Q: The target is a tetratricopeptide repeat protein from Vibrionaceae: MLRSKDIELLLVHAALQVQYQKPEHAISILDAVLEIEPQHKEAMQTLAVACLQSGRYTRAIEVCEHLLKSDLHPDSAGLWFCLSQARWKQNDVDGARQAHRRYLQSLNSESHE

The starting binder is a nanobody: EVQLVESGGGVVQPGRSLRLSCAASGFTIFDYSMQWVRQAPGKGLEWIGNIYYQGETDYNPSLKSLVTISRDDSTNTLYLQMNSLRAEDTAIYYCARENVDFDLIRFKPQFSWGKGTLVTVSS

This is the structural model for those sequences.
């Protein structure tokens, strides 16, 4: 049974695998983390990027859409961009352009609102 | 190495047209989505438009009737055509390449930027 410290170490390891362009290794680690903590946001964010790197575009879309539905202001720009990239690769031209516009809108909503 | 060099800026009179160029080296522009962005004095960055690697274009709705983005495969160059220039179009104009890699710490995309070219619209 994994403890919270073990999950944090696995997440660091998965991020390093993404950084070194080893997305299949990262996905394996992140799948294990998400079996224990299915709603771990950092794990899902890293998984979305790993799925993009490995060409798993359907899964990247599912993860991004899930995170965007759970609401969360801080990282929505990155999620919209990631979603746009995956939709382009699946020839969803309209969906990719819409997500890209949402990414740009997120950048324009600045701190002194 | 990836380089983007904008050119074609300068002082122009209101109502005139101007075409900016962005010479790309170190990559093929048809393999990437490319953007034009501008920054007026004392203002934030304003997105002008995007040309996707598949050739589709999107423009800022407020600029759509005034600008056209195109690219030339043989010279690996991105263009921005601007018409009916106004004083508020005075800005530094940048081209940018959307990179596929992410900054995982900040969880945002990375871009390769040019140095910019200044356009001044003045009587």
């Amino acid at each position: 049974m994994l403890r919270s410290k073990d999950i944090e170490l696995l997440l660091v390891h998965a991020a390093l695998q993404v950084q070194y362009q080893k997305p299949e290794h990262a996905i394996s680690i992140l799948d294990a983390v998400l079996e224990i903590e299915p709603q771990h946001k950092e794990a899902m964010q890293t998984l979305a990027v790993a799925c993009l790197q490995s060409g798993r575009y359907t899964r990247a879309i599912e993860v991004c859409e899930h995170l965007l539905k759970s609401d969360l202001h801080p990282d929505s720009a990155g999620l919209w961009f990631c979603l746009s990239q995956a939709r382009w690769k699946q020839n969803d031209v309209d969906g990719a352009r819409q997500a890209h516009r949402r990414y740009l809108q997120s950048l324009n909503s600045e701190s002194h609102e | 190495e990836v380089q983007l060099v904008e050119s074609g800026g300068g002082v122009v009179q209101p109502g005139r047209s101007l075409r900016l160029s962005c010479a790309a080296s170190g990559f093929t522009i048809f393999d990437y989505s490319m953007q034009w962005v501008r920054q007026a004095p004392g203002k934030g960055l304003e997105w002008i438009g995007n040309i996707y690697y598949q050739g589709e274009t999107d423009y800022n709705p407020s600029l759509k009737s005034l600008v056209t983005i195109s690219r030339d495969d043989s010279t690996n160059t991105l263009y921005l055509q601007m018409n009916s220039l106004r004083a508020e179009d005075t800005a530094i104009y940048y081209c940018a390449r959307e990179n596929v890699d992410f900054d995982l710490i900040r969880f945002k995309p990375q871009f390769s930027w040019g140095k910019g070219t200044l356009v001044t619209v003045s009587s």

Where do they meet?

A: On a mostly helical surface. The binder's CDR3 loop covers a largely nonpolar patch around target V49, G78 and F81, while CDR2 faces target W88, R97, H100 and R101. Numbering is sequential along each chain, with no antibody scheme. All structures and binding effects here are computed, not measured.

Q: Give me a call on V100I+F107Y: keep, cut, or indifferent?

A: Keep; predicted binding improves, and this mutant becomes the template. In CDR3, Y107 retains phenylalanine's contacts with target Q45, V49, G78 and L79, adding D75 and a hydrogen bond to the Q45 backbone. Binder position 100 makes no consistent contact either way, but neither mutation can be credited alone.

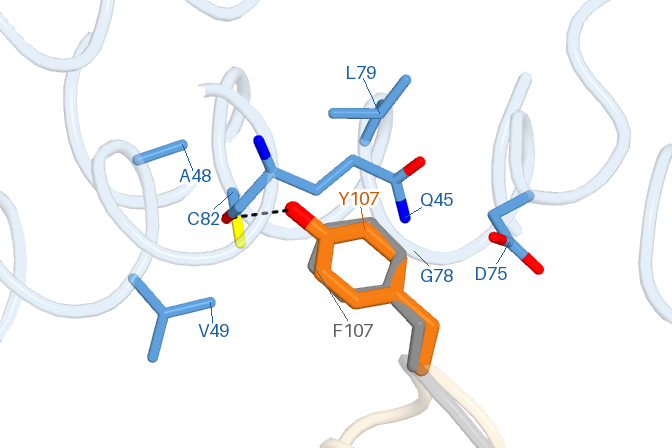
F107Y near target Q45, V49 and D75, with the old side chain gray, the new one orange and target residues blue. Only one of the repeated predictions is pictured each time, with dashes for its possible hydrogen bonds; the text goes by what most predictions agree on, which may be fewer bonds.

Q: Suppose someone swaps in N50H+P109V. Is that an upgrade?

A: No, a large predicted downgrade. In the template, CDR2's N50 touches target H100, and CDR3's P109 rests against target F81 and Y103. The mutant cannot be placed reliably, and either mutation could be responsible.

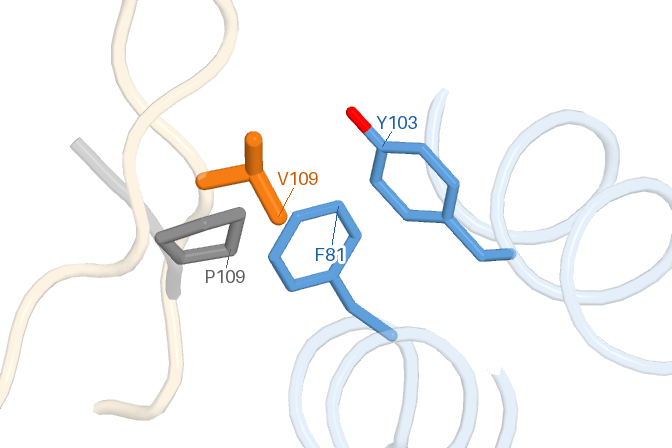
P109V beside target F81 and Y103.

Q: Does Y107L raise, lower, or preserve binding?

A: It lowers predicted binding sharply. The mutant's position is uncertain, but leucine lacks both the ring that lies against target V49, G78 and L79 and a hydroxyl to offer the Q45 backbone.

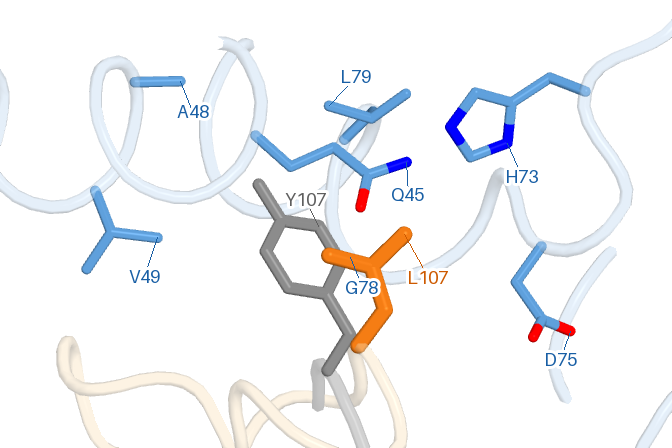
Y107L among target Q45, V49, G78 and L79.

Q: Keep, cut, or indifferent on N50D+Y107W?

A: Cut; computed binding is far worse, with no dependable bound structure. The pair puts a charge where the binder touches target H100 and a larger ring where it meets Q45. Their effects cannot be separated here.

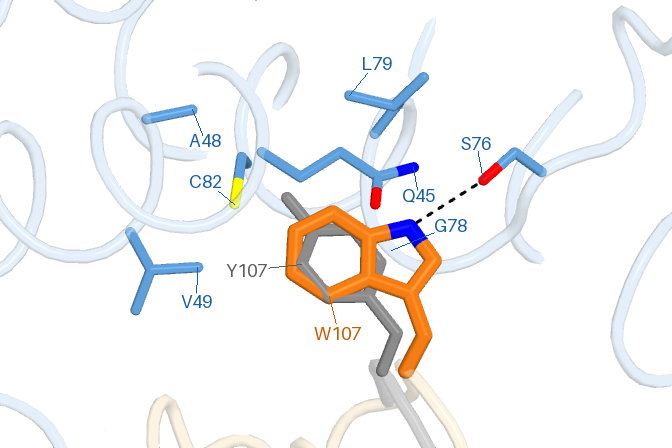
Y107W near target Q45, V49 and L79.

Q: Would F102L be an upgrade?

A: No, a steep downgrade in the prediction. CDR3's F102 sits against target V49, G78, F81 and C82. Leucine may be too small to span that patch, though no trustworthy arrangement emerges to confirm it.

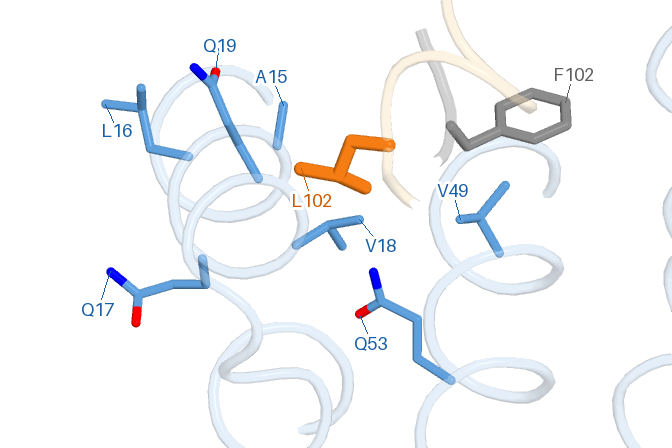
F102L laid onto the template's pose, with target V18, V49 and Q53.

Q: What does Y53L do to binding?

A: It roughly preserves predicted binding. CDR2's Y53 touches target W88 and K89, whereas leucine makes no lasting contact, so those contacts seem to matter little in this template. Tyrosine stays.

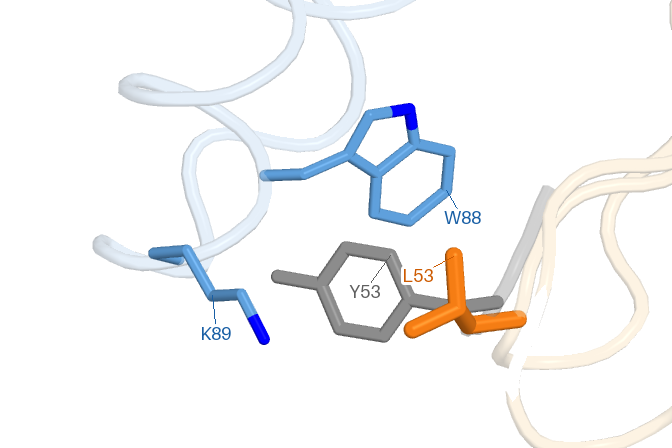
Y53L beside target W88 and K89.

Q: What is your call on the binder's L104I?

A: Indifferent; modelled binding is flat, and leucine stays. Both side chains reach from CDR3 to target A15, V18 and V49, and isoleucine adds T46. This nonpolar patch apparently accepts either shape.

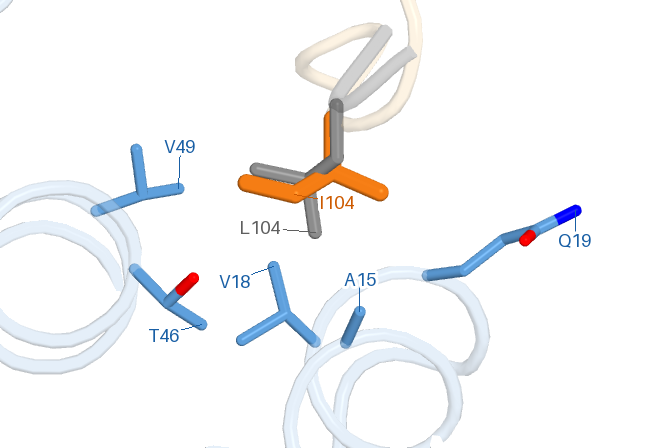
L104I among target A15, V18, T46 and V49.

Q: Suppose Q54W goes in. Is that a step up?

A: No, predicted binding steps down. CDR2's Q54 lies against target W88 and hydrogen-bonds to its backbone. Bulky tryptophan may not reproduce that polar fit, but its placement is unresolved.

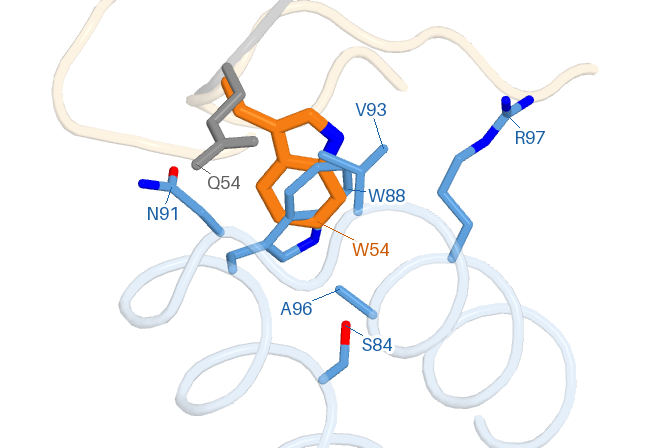
Q54W laid onto the template's pose, with target W88, V93 and R97.

Q: Indicate whether T57R raises, lowers, or preserves binding.

A: Preserves it, by the prediction, so the template stands. This CDR2 position hydrogen-bonds to target R97 through its own backbone, which arginine does just as threonine does.

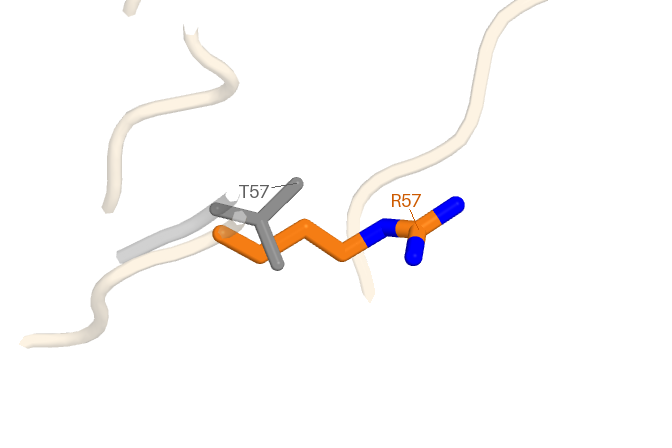
T57R, with no target residue near enough to draw.

Q: Keep, cut, or indifferent for F111M?

A: Keep; computed binding improves, and M111 joins the template. Either side chain at this CDR3 position only grazes target Y103, so the direct contacts do not explain the gain. Nearby, binder K108 now meets target L107, which may reflect a shift in the loop.

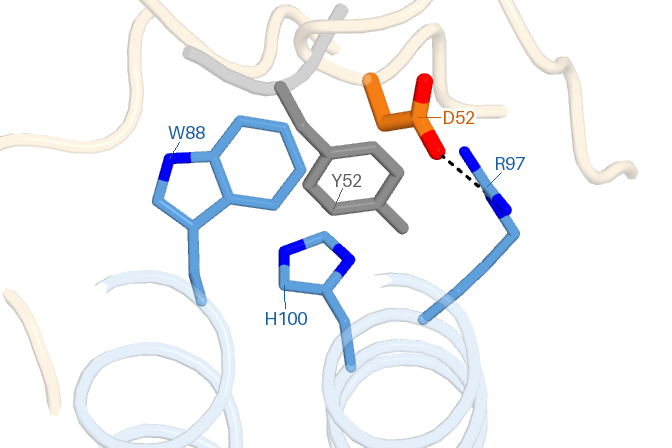
Y52D near target W88, R97 and H100.

Q: Step back to the template as it stands just before F111M. Would Y52D be an upgrade there?

A: No, a predicted downgrade, and it is not carried forward. CDR2's Y52 contacts target W88, R97 and H100 and hydrogen-bonds to H100. Short aspartate probably cannot cover that surface, although the mutant's geometry is uncertain. The template going forward is the one with F111M.

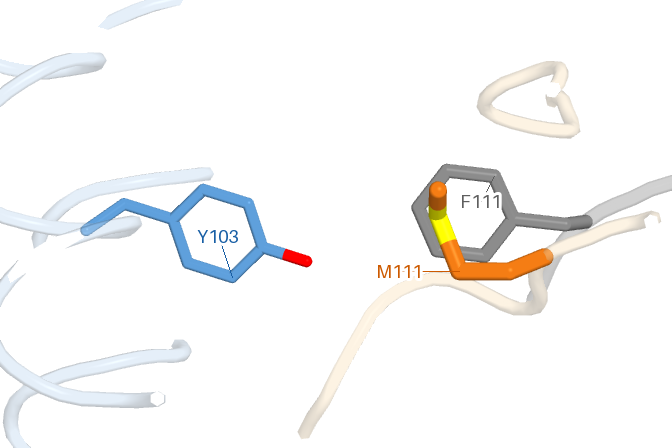
F111M beside target Y103.

Q: Does Q54D raise, lower, or preserve binding?

A: It raises predicted binding greatly, giving a new template. Where glutamine touches target W88, aspartate lies against V93 and R97 and forms a salt bridge with R97, apparently outweighing the nearby negative charge of target D94. Other contacts shift too: binder S33, N50 and Y52 gain target H100, L104 and R101, respectively. Binder W47 leaves target L104, and Y52 loses target W88 and its hydrogen bond to H100.

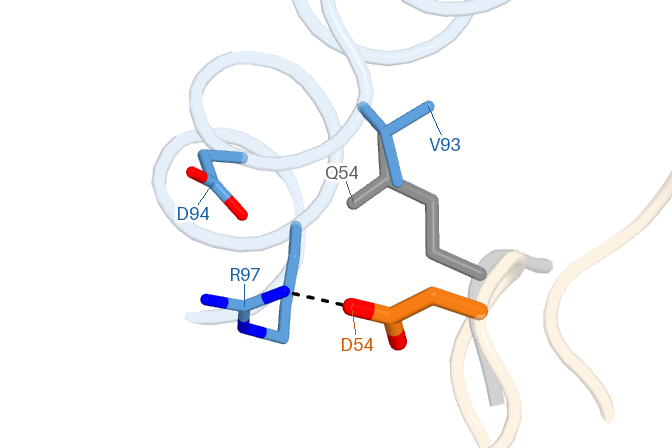
Q54D near target V93, D94 and R97, with the old binder laid onto the new pose.

Q: Give me a call on Y107R.

A: Cut; modelled binding worsens greatly. Tyrosine's packing and its bond to target Q45 give way to just a hydrogen bond between the binder's backbone and that of target G78. A flexible, charged side chain seems poorly suited to this largely nonpolar spot.

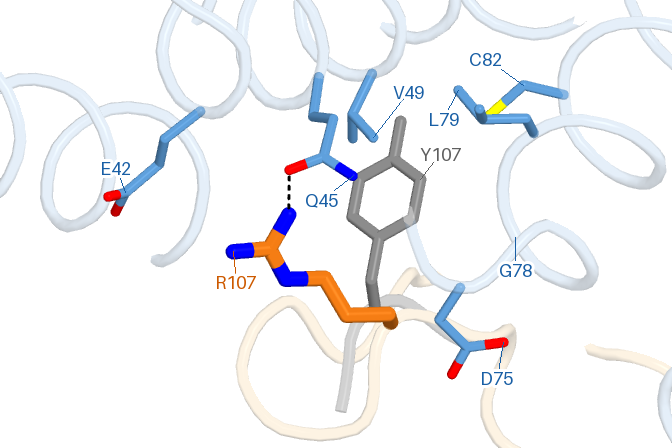
Y107R among target Q45, V49, D75 and G78.

Q: Is E56D an upgrade?

A: No, more of a wash in the prediction, so glutamate stays. This CDR2 residue still touches target R97, but its salt bridge moves from R97 to R101, plausibly an even trade.

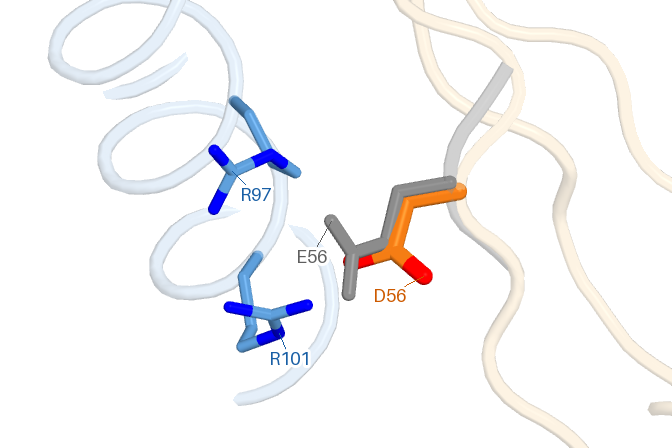
E56D beside target R97 and R101.

Q: How does binding respond to P109L?

A: It is predicted to fall steeply, with no reliable bound arrangement. Proline fits against target F81 and Y103 and also restricts the backbone, so leucine may disturb both the fit and CDR3's shape. The earlier mutant containing P109V is consistent with that.

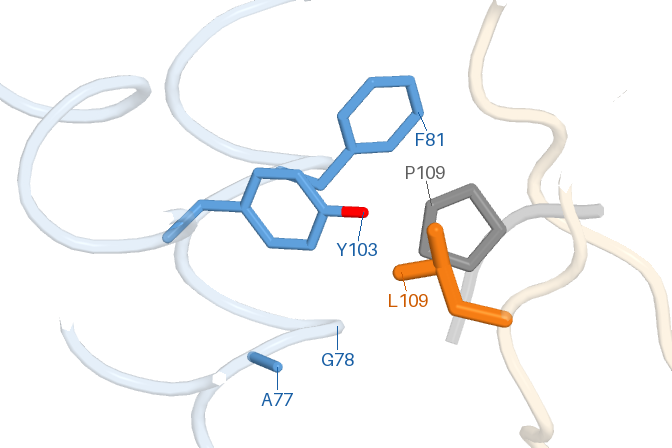
P109L near target F81 and Y103.

Q: Keep, cut, or indifferent on I100Q+Y107H?

A: Cut; expected binding is much worse. In this template, binder I100 contacts target L52, Q53, F81 and Q85, with a backbone hydrogen bond to Q53, whereas glutamine merely brushes Q85. Histidine trades tyrosine's contacts for a bond between its backbone and target G78's. Both losses may contribute.

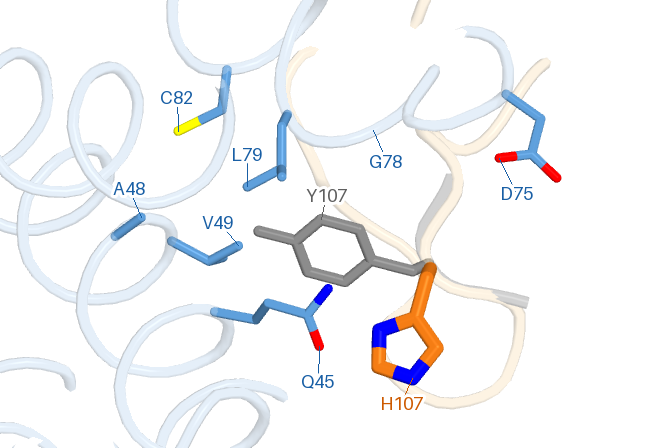
Y107H among target Q45, V49, G78 and L79.

Q: Suppose Y107W goes in alone. An upgrade?

A: No, a predicted downgrade. Tryptophan keeps target Q45, V49 and L79 and adds T46, but loses D75, G78 and the hydrogen bond to Q45. Binder L104 also loses target V49, suggesting that the larger ring disturbs its neighbours.

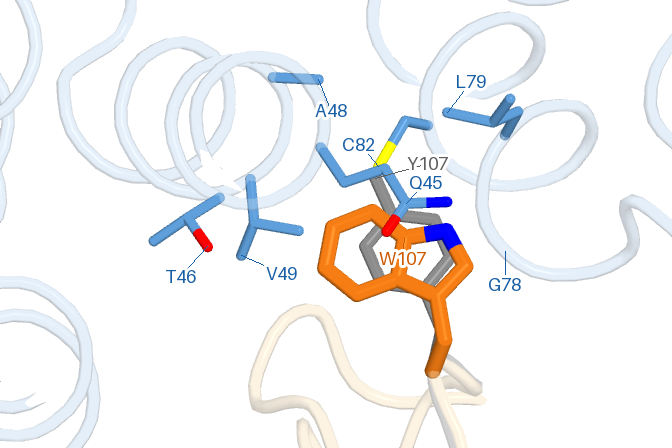
Y107W near target Q45, T46, V49 and L79.

Q: Does K108Y raise, lower, or preserve binding?

A: It lowers computed binding severely. Both side chains reach from CDR3 to target L107, but only lysine forms a salt bridge with target E110. Losing that charge pair is a likely cause, though contacts also shift around binder Y52.

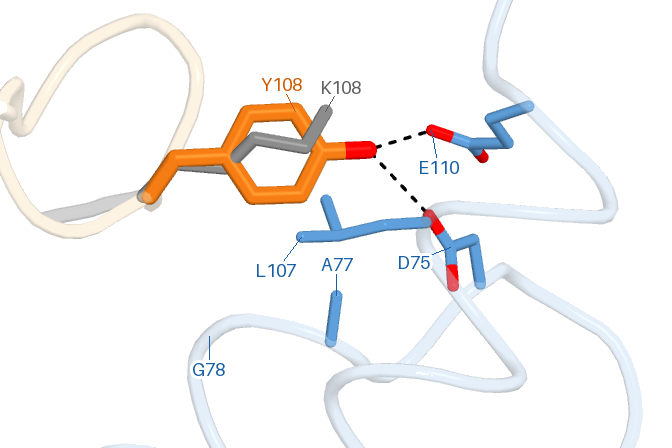
K108Y beside target L107 and E110.

Q: What is the call on N99D+K108Y?

A: Cut; predicted binding is far worse. CDR3 position 99 only skims target F81 either way, while Y108 holds neither target L107 nor E110. Binder D54 also loses its packing against target R97. K108Y is damaging alone, so N99D's share is unclear.

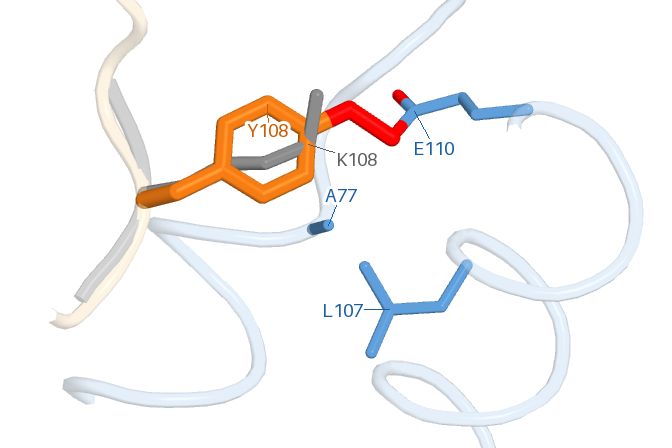
K108Y near target A77, L107 and E110.

Q: Which design comes out best overall?

A: The template carrying Q54D+V100I+F107Y+F111M. It is predicted to bind far better than the start, with a confidently modelled interface: EVQLVESGGGVVQPGRSLRLSCAASGFTIFDYSMQWVRQAPGKGLEWIGNIYYDGETDYNPSLKSLVTISRDDSTNTLYLQMNSLRAEDTAIYYCARENIDFDLIRYKPQMSWGKGTLVTVSS

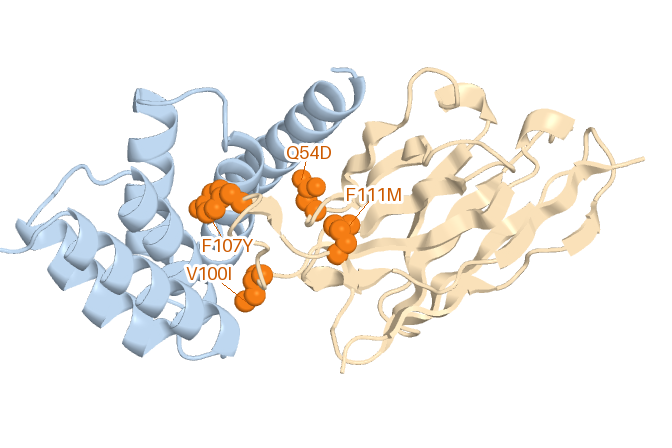
The whole final complex, target pale blue and binder pale orange, with side chains that differ from the start as orange spheres.

Q: What does this target want from a binder?

A: In CDR3, the predictions favor aromatic rings against the patch around target V49 and G78: phenylalanine at binder position 102, and at 107 tyrosine, which combines packing with a hydrogen bond. They also favor proline at 109, lysine at 108 opposite target E110, and methionine over phenylalanine at 111. Binder position 104 takes leucine or isoleucine. Binder I100 is well packed, though its contribution is never isolated.

In CDR2, they favor tyrosine at 52 and acidic side chains facing target R97 and R101, especially aspartate at 54, with either acid serving at 56.

They disfavor replacing binder Y52, F102 or Y107 with smaller side chains, putting tryptophan at 54 or 107 or arginine at 107, and giving up P109 or the positive charge of K108.